How does a binder grip a surface where oily side chains lie among polar and charged ones? Burying leucines and aromatic rings can pay well, but a lysine or glutamine covered along the way needs a partner to replace the water it loses. That is the problem at this largely helical site on a bacterial RelE/ParE family toxin, from a type II toxin-antitoxin system.

The toxin's sequence: MELTFSKDALKFLKKLPTKDVKRVQTKILYLLNSVEQSGLVPSGELDIKALEGEWQGFLRMRVGKIRIIFAINSELDELQIHGINFRGNAYKTLSVDHAVALKIRT

The starting binder, a nanobody: QVQLVESGGGLVQAGGSLRLSCAASGRISSHYPMGWFRQAPGKEREFVAVVLVFGLSSDYAHSVKGRFTISRDNAKNTVYLQMNSLKPEDTAVYYCAVARYDFDLDSIDYWGQGTQVTVSS

Predicted structure:
């Protein structure tokens, strides 16, 4: 399964303190490995919620004060990180097209 | 299986520099944390440096910060450790490591064979 990042997600990661990047990295890697091994999102172990309305098909993972918007594309075999931001910020408009800025193969 | 091969170790005088390399001989995903630990005689293996996901940032042990620089060539699945201003206390076997999750001693999934670095006074 490939791990992909949007341009906006990468911009946010570049501005985070190292300890926050490490925390986000650990949770994204745990999510990726859990989906690869079981085909299931580990919502019992990670703070994950499915989004509704215009964000249908996206999920949100919280890591402390950081919120990660992602989707799993089974046809492309990708875990797609669409956005990363601080909790309490209003959601920005999400693109249904995920322009990949970084692709990491498994 | 995956093998990690370190190179670039050797004998150097205090104040000198060395560059270590670690290449994966198997296929390892480039999203896995990759970096270095070291072990001095009679001591426990300790963290040195890691490239965090995506090459966006790195982390270092306090004792090497400002002197060592880690970098990664994702296309080659290779990490480099540039070691400057070397001190006798940097003398150790340096191990390349890869983890699928946390880059902590107890959580490492793959270890290299090690390369000896000796810093003479």
């Amino acid at each position: 399964m490939e791990l992909t990042f949007s341009k906006d997600a990468l911009k946010f990661l570049k501005k985070l303190p190292t300890k926050d990047v490490k925390r986000v990295q650990t949770k994204i890697l745990y999510l990726l490995n859990s989906v690869e091994q079981s085909g299931l999102v580990p919502s019992g172990e990670l703070d994950i919620k499915a989004l509704e309305g215009e964000w249908q098909g996206f999920l949100r993972m919280r890591v402390g004060k950081i919120r990660i918007i992602f989707a799993i594309n089974s046809e492309l075999d990708e875990l797609q990180i669409h956005g990363i931001n601080f909790r309490g910020n209003a959601y920005k408009t999400l693109s249904v097209d995920h322009a990949v800025a970084l692709k990491i193969r498994t | 299986q995956v093998q990690l091969v370190e190179s670039g170790g050797g004998l150097v005088q205090a104040g000198g520099s060395l560059r270590l390399s670690c290449a994966a001989s198997g296929r390892i995903s480039s999203h896995y944390p990759m970096g270095w630990f070291r072990q001095a005689p009679g001591k426990e293996r300790e963290f040195v440096a890691v490239v965090l996901v995506f090459g966006l940032s790195s982390d270092y042990a306090h004792s090497v910060k400002g002197r060592f620089t880690i970098s990664r060539d994702n296309a080659k699945n290779t990490v480099y450790l540039q070691m400057n201003s070397l001190k006798p206390e940097d003398t150790a076997v340096y191990y390349c490591a890869v983890a699928r999750y946390d880059f902590d001693l107890d959580s490492i999934d793959y270890w290299g064979q090690g390369t000896q670095v000796t810093v003479s006074s």

Numbering runs sequentially along each chain, with no antibody scheme. Every structure and every shift in binding described here comes from computation, not experiment. Each trial makes replacements in the template, the best nanobody so far.

Trial 1 changes Phe54 to Leu and Ser57 to Pro, both in CDR2, and scores below the template. Phe54 lies against the toxin's Phe5, Leu13, Leu102 and Ile104, while Ser57 grazes its Val21. The variant has no reliable pose; a smaller side chain or a stiffer loop could be responsible.

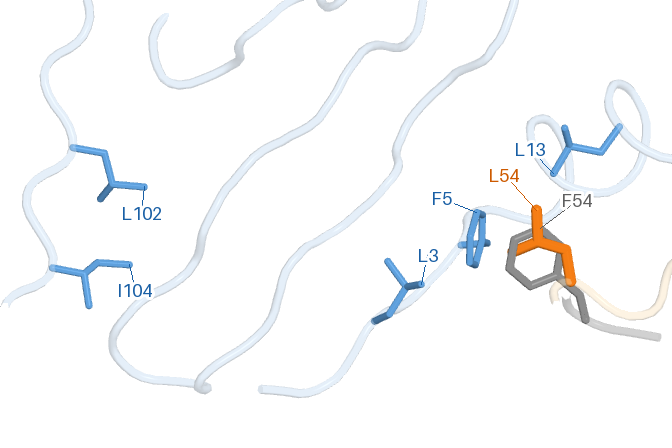
Phe54 to Leu near the toxin's Phe5, Leu13, Leu102 and Ile104, with the old side chain gray, the new one orange and target residues blue. The close-ups each come from a single predicted structure, whose polar contacts are dashed; some don't hold up in repeat predictions, and the text doesn't count them.

Trial 2, Ser29 to Asn in CDR1 and Val53 to Leu in CDR2, scores level with the template, which stays. Leu53 keeps a backbone hydrogen bond to the toxin's Gln25 and also reaches its Leu13 and Val21. Asn29 settles against the toxin's Thr106. The extra packing brings no evident gain.

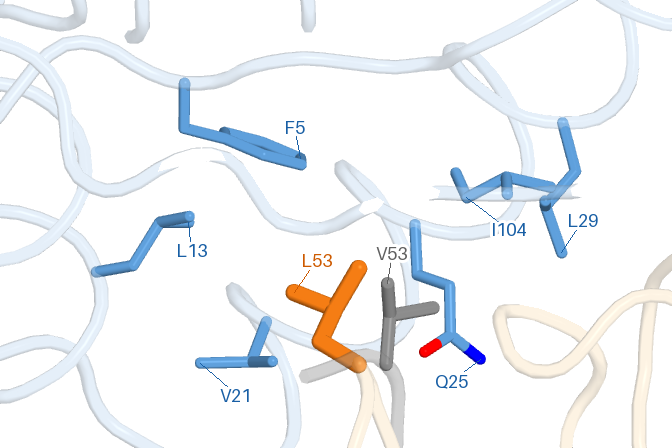
Val53 to Leu beside the toxin's Leu13, Val21 and Gln25.

With Pro33 to Asn in CDR1 and Arg100 to Thr in CDR3, trial 3 scores below the template. Pro33 rests on the toxin's Leu29, which Arg100 only brushes. No dependable pose emerges, perhaps because asparagine offers neither proline's rigidity nor its nonpolar ring.

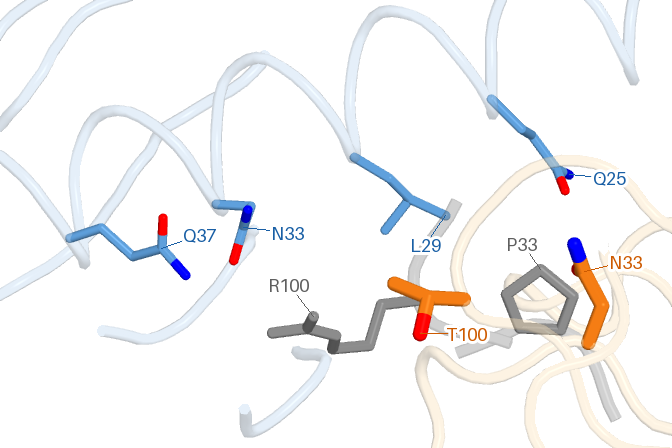
Pro33 to Asn and Arg100 to Thr near the toxin's Gln25, Leu29 and Asn33.

Trial 4 pairs Val53 to Leu with Ser57 to Leu and scores below the template. Its placement is uncertain. Since Leu53 was tolerated in trial 2, suspicion falls on Leu57, which may be too bulky beside the toxin's Val21.

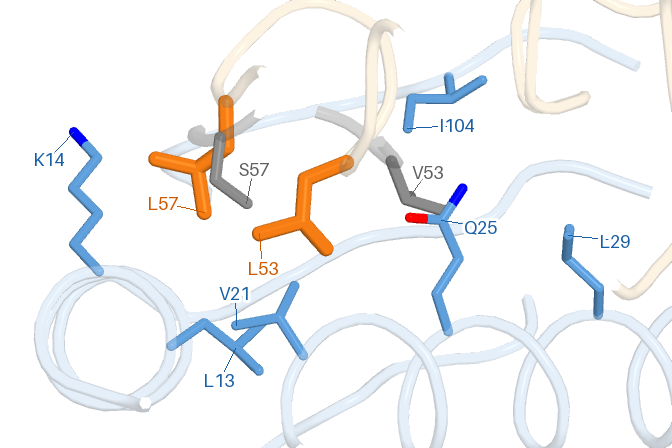
Val53 to Leu and Ser57 to Leu near the toxin's Leu13, Val21 and Gln25.

Val53 to Ala and Phe54 to Met, in trial 5, score about even with the template and are not kept. Ala53 gives up packing on the toxin's Gln25 but retains the backbone hydrogen bond, which needs no particular side chain. Flexible Met54 holds the toxin's Phe5 and trades its other partners for Leu10.

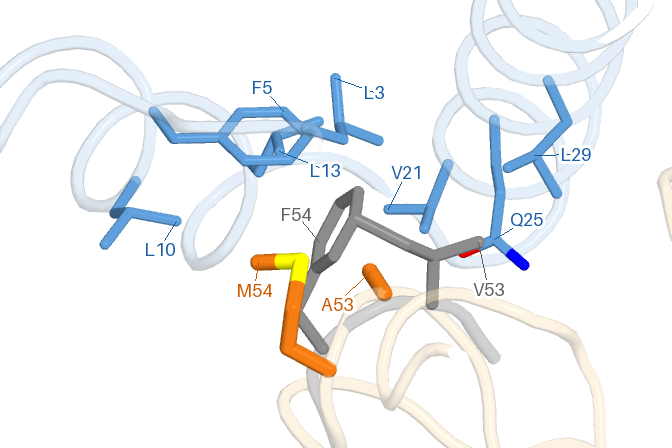
Val53 to Ala and Phe54 to Met near the toxin's Phe5, Leu10 and Gln25.

Trial 6 turns Asp59 to Leu in CDR2 and Tyr101 to His in CDR3, and the pair scores below the template. Asp59 forms a salt bridge with the toxin's Lys22, which leucine cannot do. Tyr101 covers the toxin's Leu29, Tyr30 and Asn33, where histidine offers a smaller, more polar ring. With no trustworthy pose, either could be at fault.

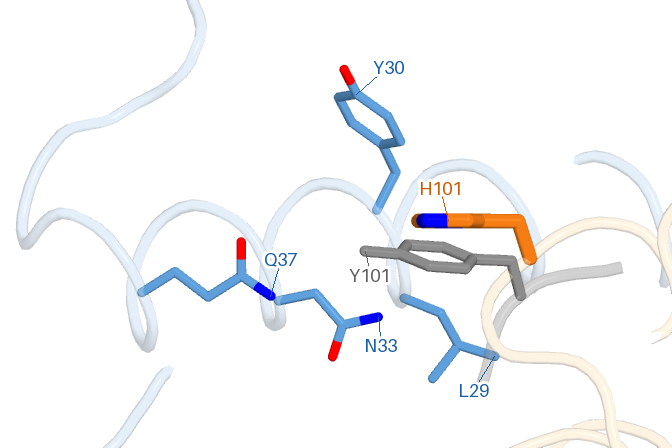
Tyr101 to His beside the toxin's Leu29, Tyr30 and Asn33.

In trial 7, Phe54 to Leu with Asp59 to Glu scores below the template. Glutamate keeps the charge but adds a carbon, which might misalign it with the toxin's Lys22. The pose is unresolved, however, and Leu54 also appeared in trial 1.

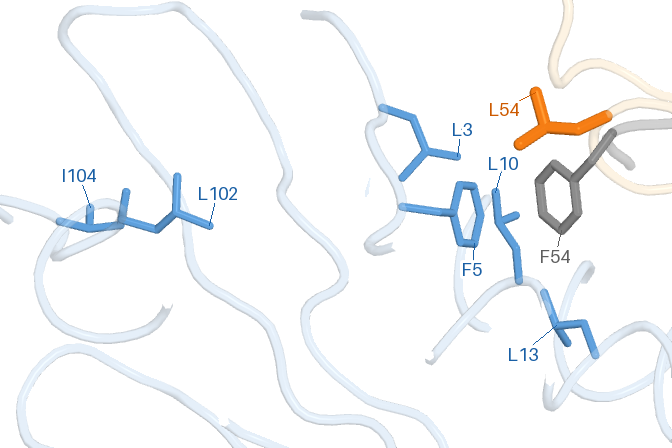
Phe54 to Leu among the toxin's Phe5, Leu13, Leu102 and Ile104.

Trial 8 makes two CDR3 replacements, Arg100 to Ile and Tyr101 to Leu, and scores below the template. This removes a charge at the edge of the interface and the ring lying on the toxin's Tyr30. No convincing complex is modelled to show which matters.

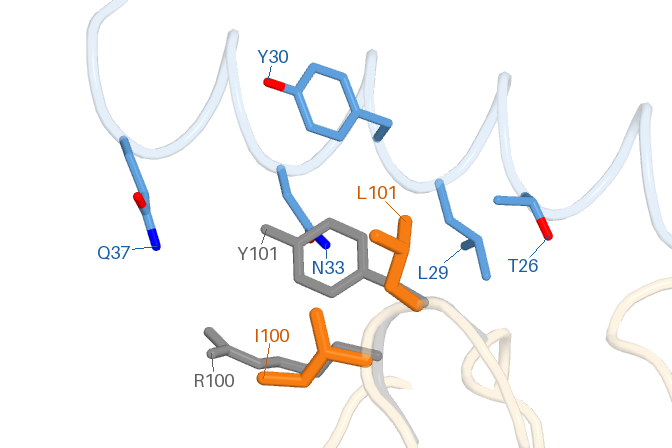
Arg100 to Ile and Tyr101 to Leu near the toxin's Leu29, Tyr30 and Asn33.

Trial 9 combines His31 to Tyr in CDR1 with Val53 to Leu, scores far above the template and takes its place. Like histidine, Tyr31 lies on the toxin's Leu3, Leu29 and Leu32, though it no longer meets Ile104. Leu53 adds the toxin's Leu13, while the binder's Pro33 leaves the toxin's Leu29. Larger side chains may fill this oily surface better, but neither replacement is tested alone.

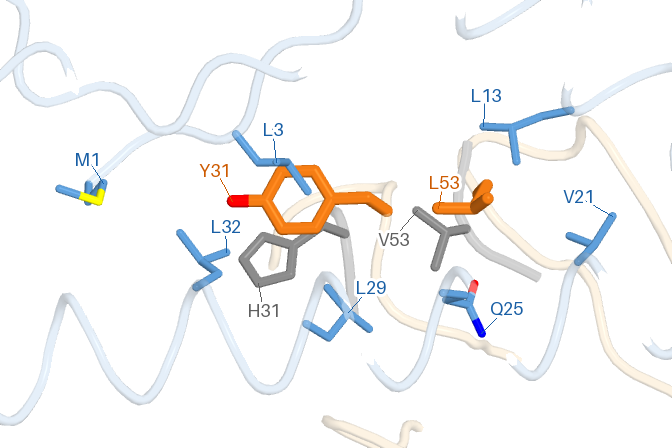
His31 to Tyr and Val53 to Leu against the toxin's Leu3, Leu13, Gln25, Leu29 and Leu32.

Phe54 to Tyr and, in CDR3, Asp102 to Ser make up trial 10, which scores above the template and is carried forward. Phe54 by now packs only on the toxin's Phe5; Tyr54 adds Leu10. Ser102 gives up aspartate's hydrogen bond to the toxin's Thr26. Elsewhere, the binder's Tyr32 loses a hydrogen bond to the toxin's Asn33, while Tyr31 gains bonds to the toxin's Glu2 and Leu3 backbone. The benefit may come from this resettling.

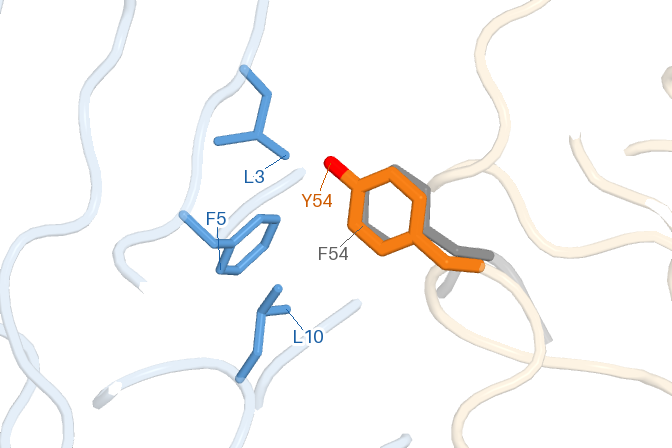
Phe54 to Tyr beside the toxin's Leu3, Phe5 and Leu10.

Trial 11, Leu56 to Ile in CDR2 and Tyr101 to Ile, scores above the template and becomes the new one. Leu56 meets only the toxin's Lys14, whereas Ile56 also reaches Leu13. Ile101 keeps the toxin's Tyr30 and Asn33 but lets go of Leu29, so an aromatic ring appears dispensable here.

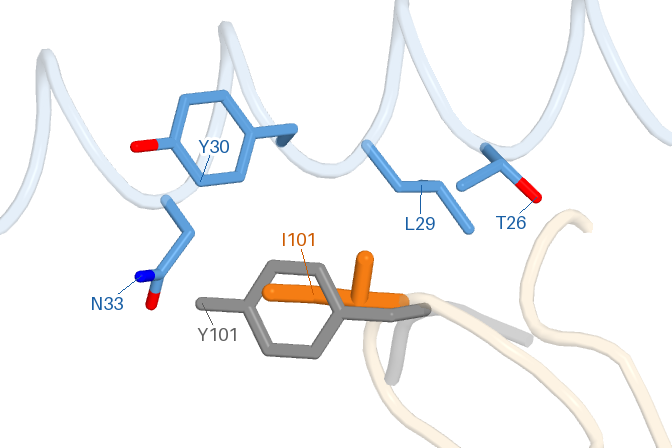
Tyr101 to Ile near the toxin's Leu29, Tyr30 and Asn33.

Trial 12 swaps Ser57 to Ile and Asp59 to Gln, and scores far below the template. Ser57 now hydrogen-bonds to the toxin's Thr18, and Asp59 still pairs with its Lys22. The variant lacks both hydroxyl and charge, plausibly why it finds no reliable pose.

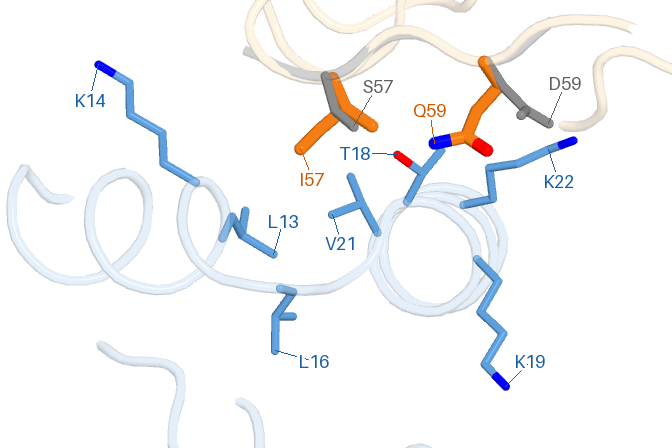
Ser57 to Ile and Asp59 to Gln, laid onto the earlier design's pose, near the toxin's Thr18, Val21 and Lys22.

Tyr31 to Leu with Tyr54 to Glu, trial 13, scores far below the template. Leu31 keeps some oily packing and gains a backbone hydrogen bond to the toxin's Gln25, but loses the bonds to Glu2 and Leu3. Glu54 leaves the toxin's Phe5 and Leu10 for Leu102 and Ile104, probably poor company for a charge. The binder's Ser58 also loses its backbone bond to the toxin's Thr18.

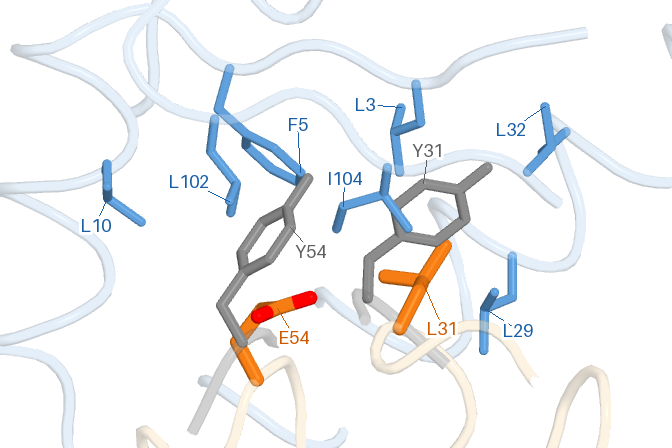
Tyr31 to Leu and Tyr54 to Glu near the toxin's Leu3, Phe5, Leu29, Leu102 and Ile104.

In trial 14, Leu52 to Ile in CDR2 and Ser102 to Gly score below the template. Ile52 meets the toxin's Val21, Lys22 and Gln25 just as leucine does, and Gly102, like serine, only skims its Thr26. The contacts do not explain the drop.

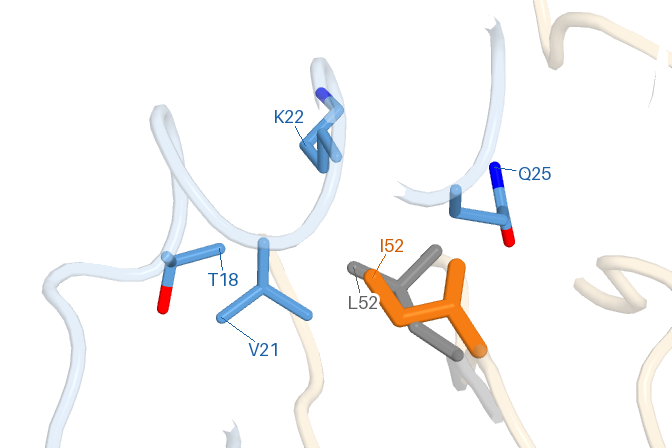
Leu52 to Ile against the toxin's Val21, Lys22 and Gln25.

Trial 15 changes Leu53 to Gln and Ile101 to Asn and scores far below the template. Leu53 packs against the toxin's Phe5 and Gln25, and Ile101 against its Tyr30 and Asn33. Amides are likely costlier to bury in these spots, though no firm pose is available to check.

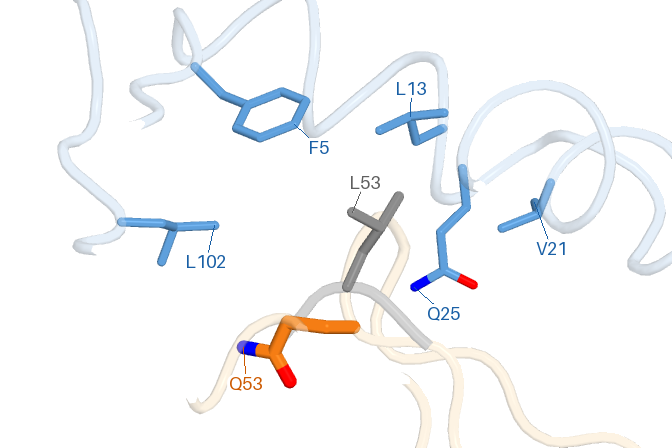
Leu53 to Gln near the toxin's Phe5, Leu13 and Gln25.

Arg27 to Asn in CDR1 and Asp59 to Asn, in trial 16, score far below the template. Neither residue at position 27 makes lasting contact. Asn59, nearly aspartate's shape but neutral, stays on the toxin's Thr18 and loses Lys22 entirely. The broken salt bridge is the likeliest cause, although position 27 could act indirectly.

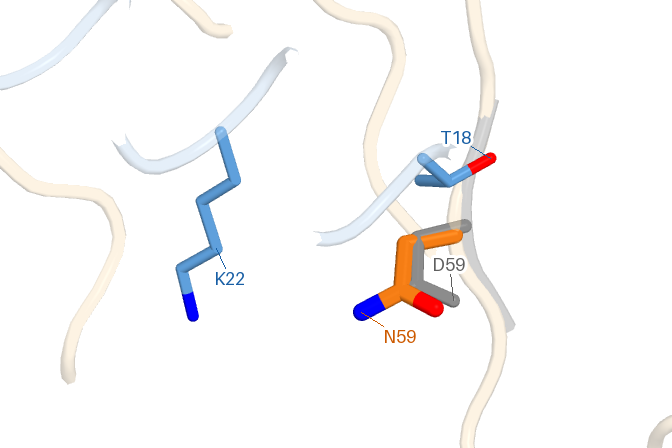
Asp59 to Asn beside the toxin's Thr18 and Lys22.

The best design is the one from trial 11, which scores far above the start and has a confidently predicted interface. It carries His31 to Tyr, Val53 to Leu, Phe54 to Tyr, Leu56 to Ile, Tyr101 to Ile and Asp102 to Ser.

Its sequence: QVQLVESGGGLVQAGGSLRLSCAASGRISSYYPMGWFRQAPGKEREFVAVVLLYGISSDYAHSVKGRFTISRDNAKNTVYLQMNSLKPEDTAVYYCAVARISFDLDSIDYWGQGTQVTVSS

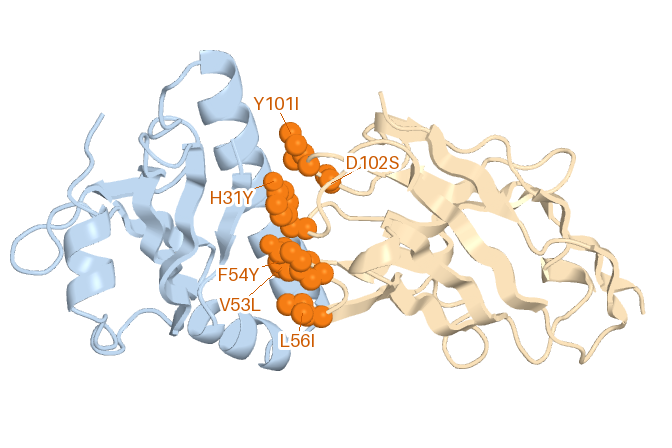
The final complex, with the toxin pale blue, the nanobody pale orange and side chains that differ from the start as orange spheres.

Because replacements come in pairs, the lessons for single positions are inferences. The predictions favor tyrosine at binder position 31, covering the toxin's Leu3, Leu29 and Leu32 while hydrogen-bonding to Glu2 and the Leu3 backbone. In CDR2 they favor leucines at 52 and 53 around the toxin's Gln25, tyrosine at 54 on its Phe5 and Leu10, and isoleucine at 56 on its Leu13 and Lys14. In CDR3, isoleucine at 101 suits the toxin's Tyr30 and Asn33.

Beside this packing, the predictions favor a small serine at 57 for the toxin's Thr18 and aspartate at 59 for its Lys22; every variant that replaces either scores below its template. They argue against bulk at 57, removing or lengthening the acid at 59, leucine or a charge at 54, and polar amides at 53 and 101.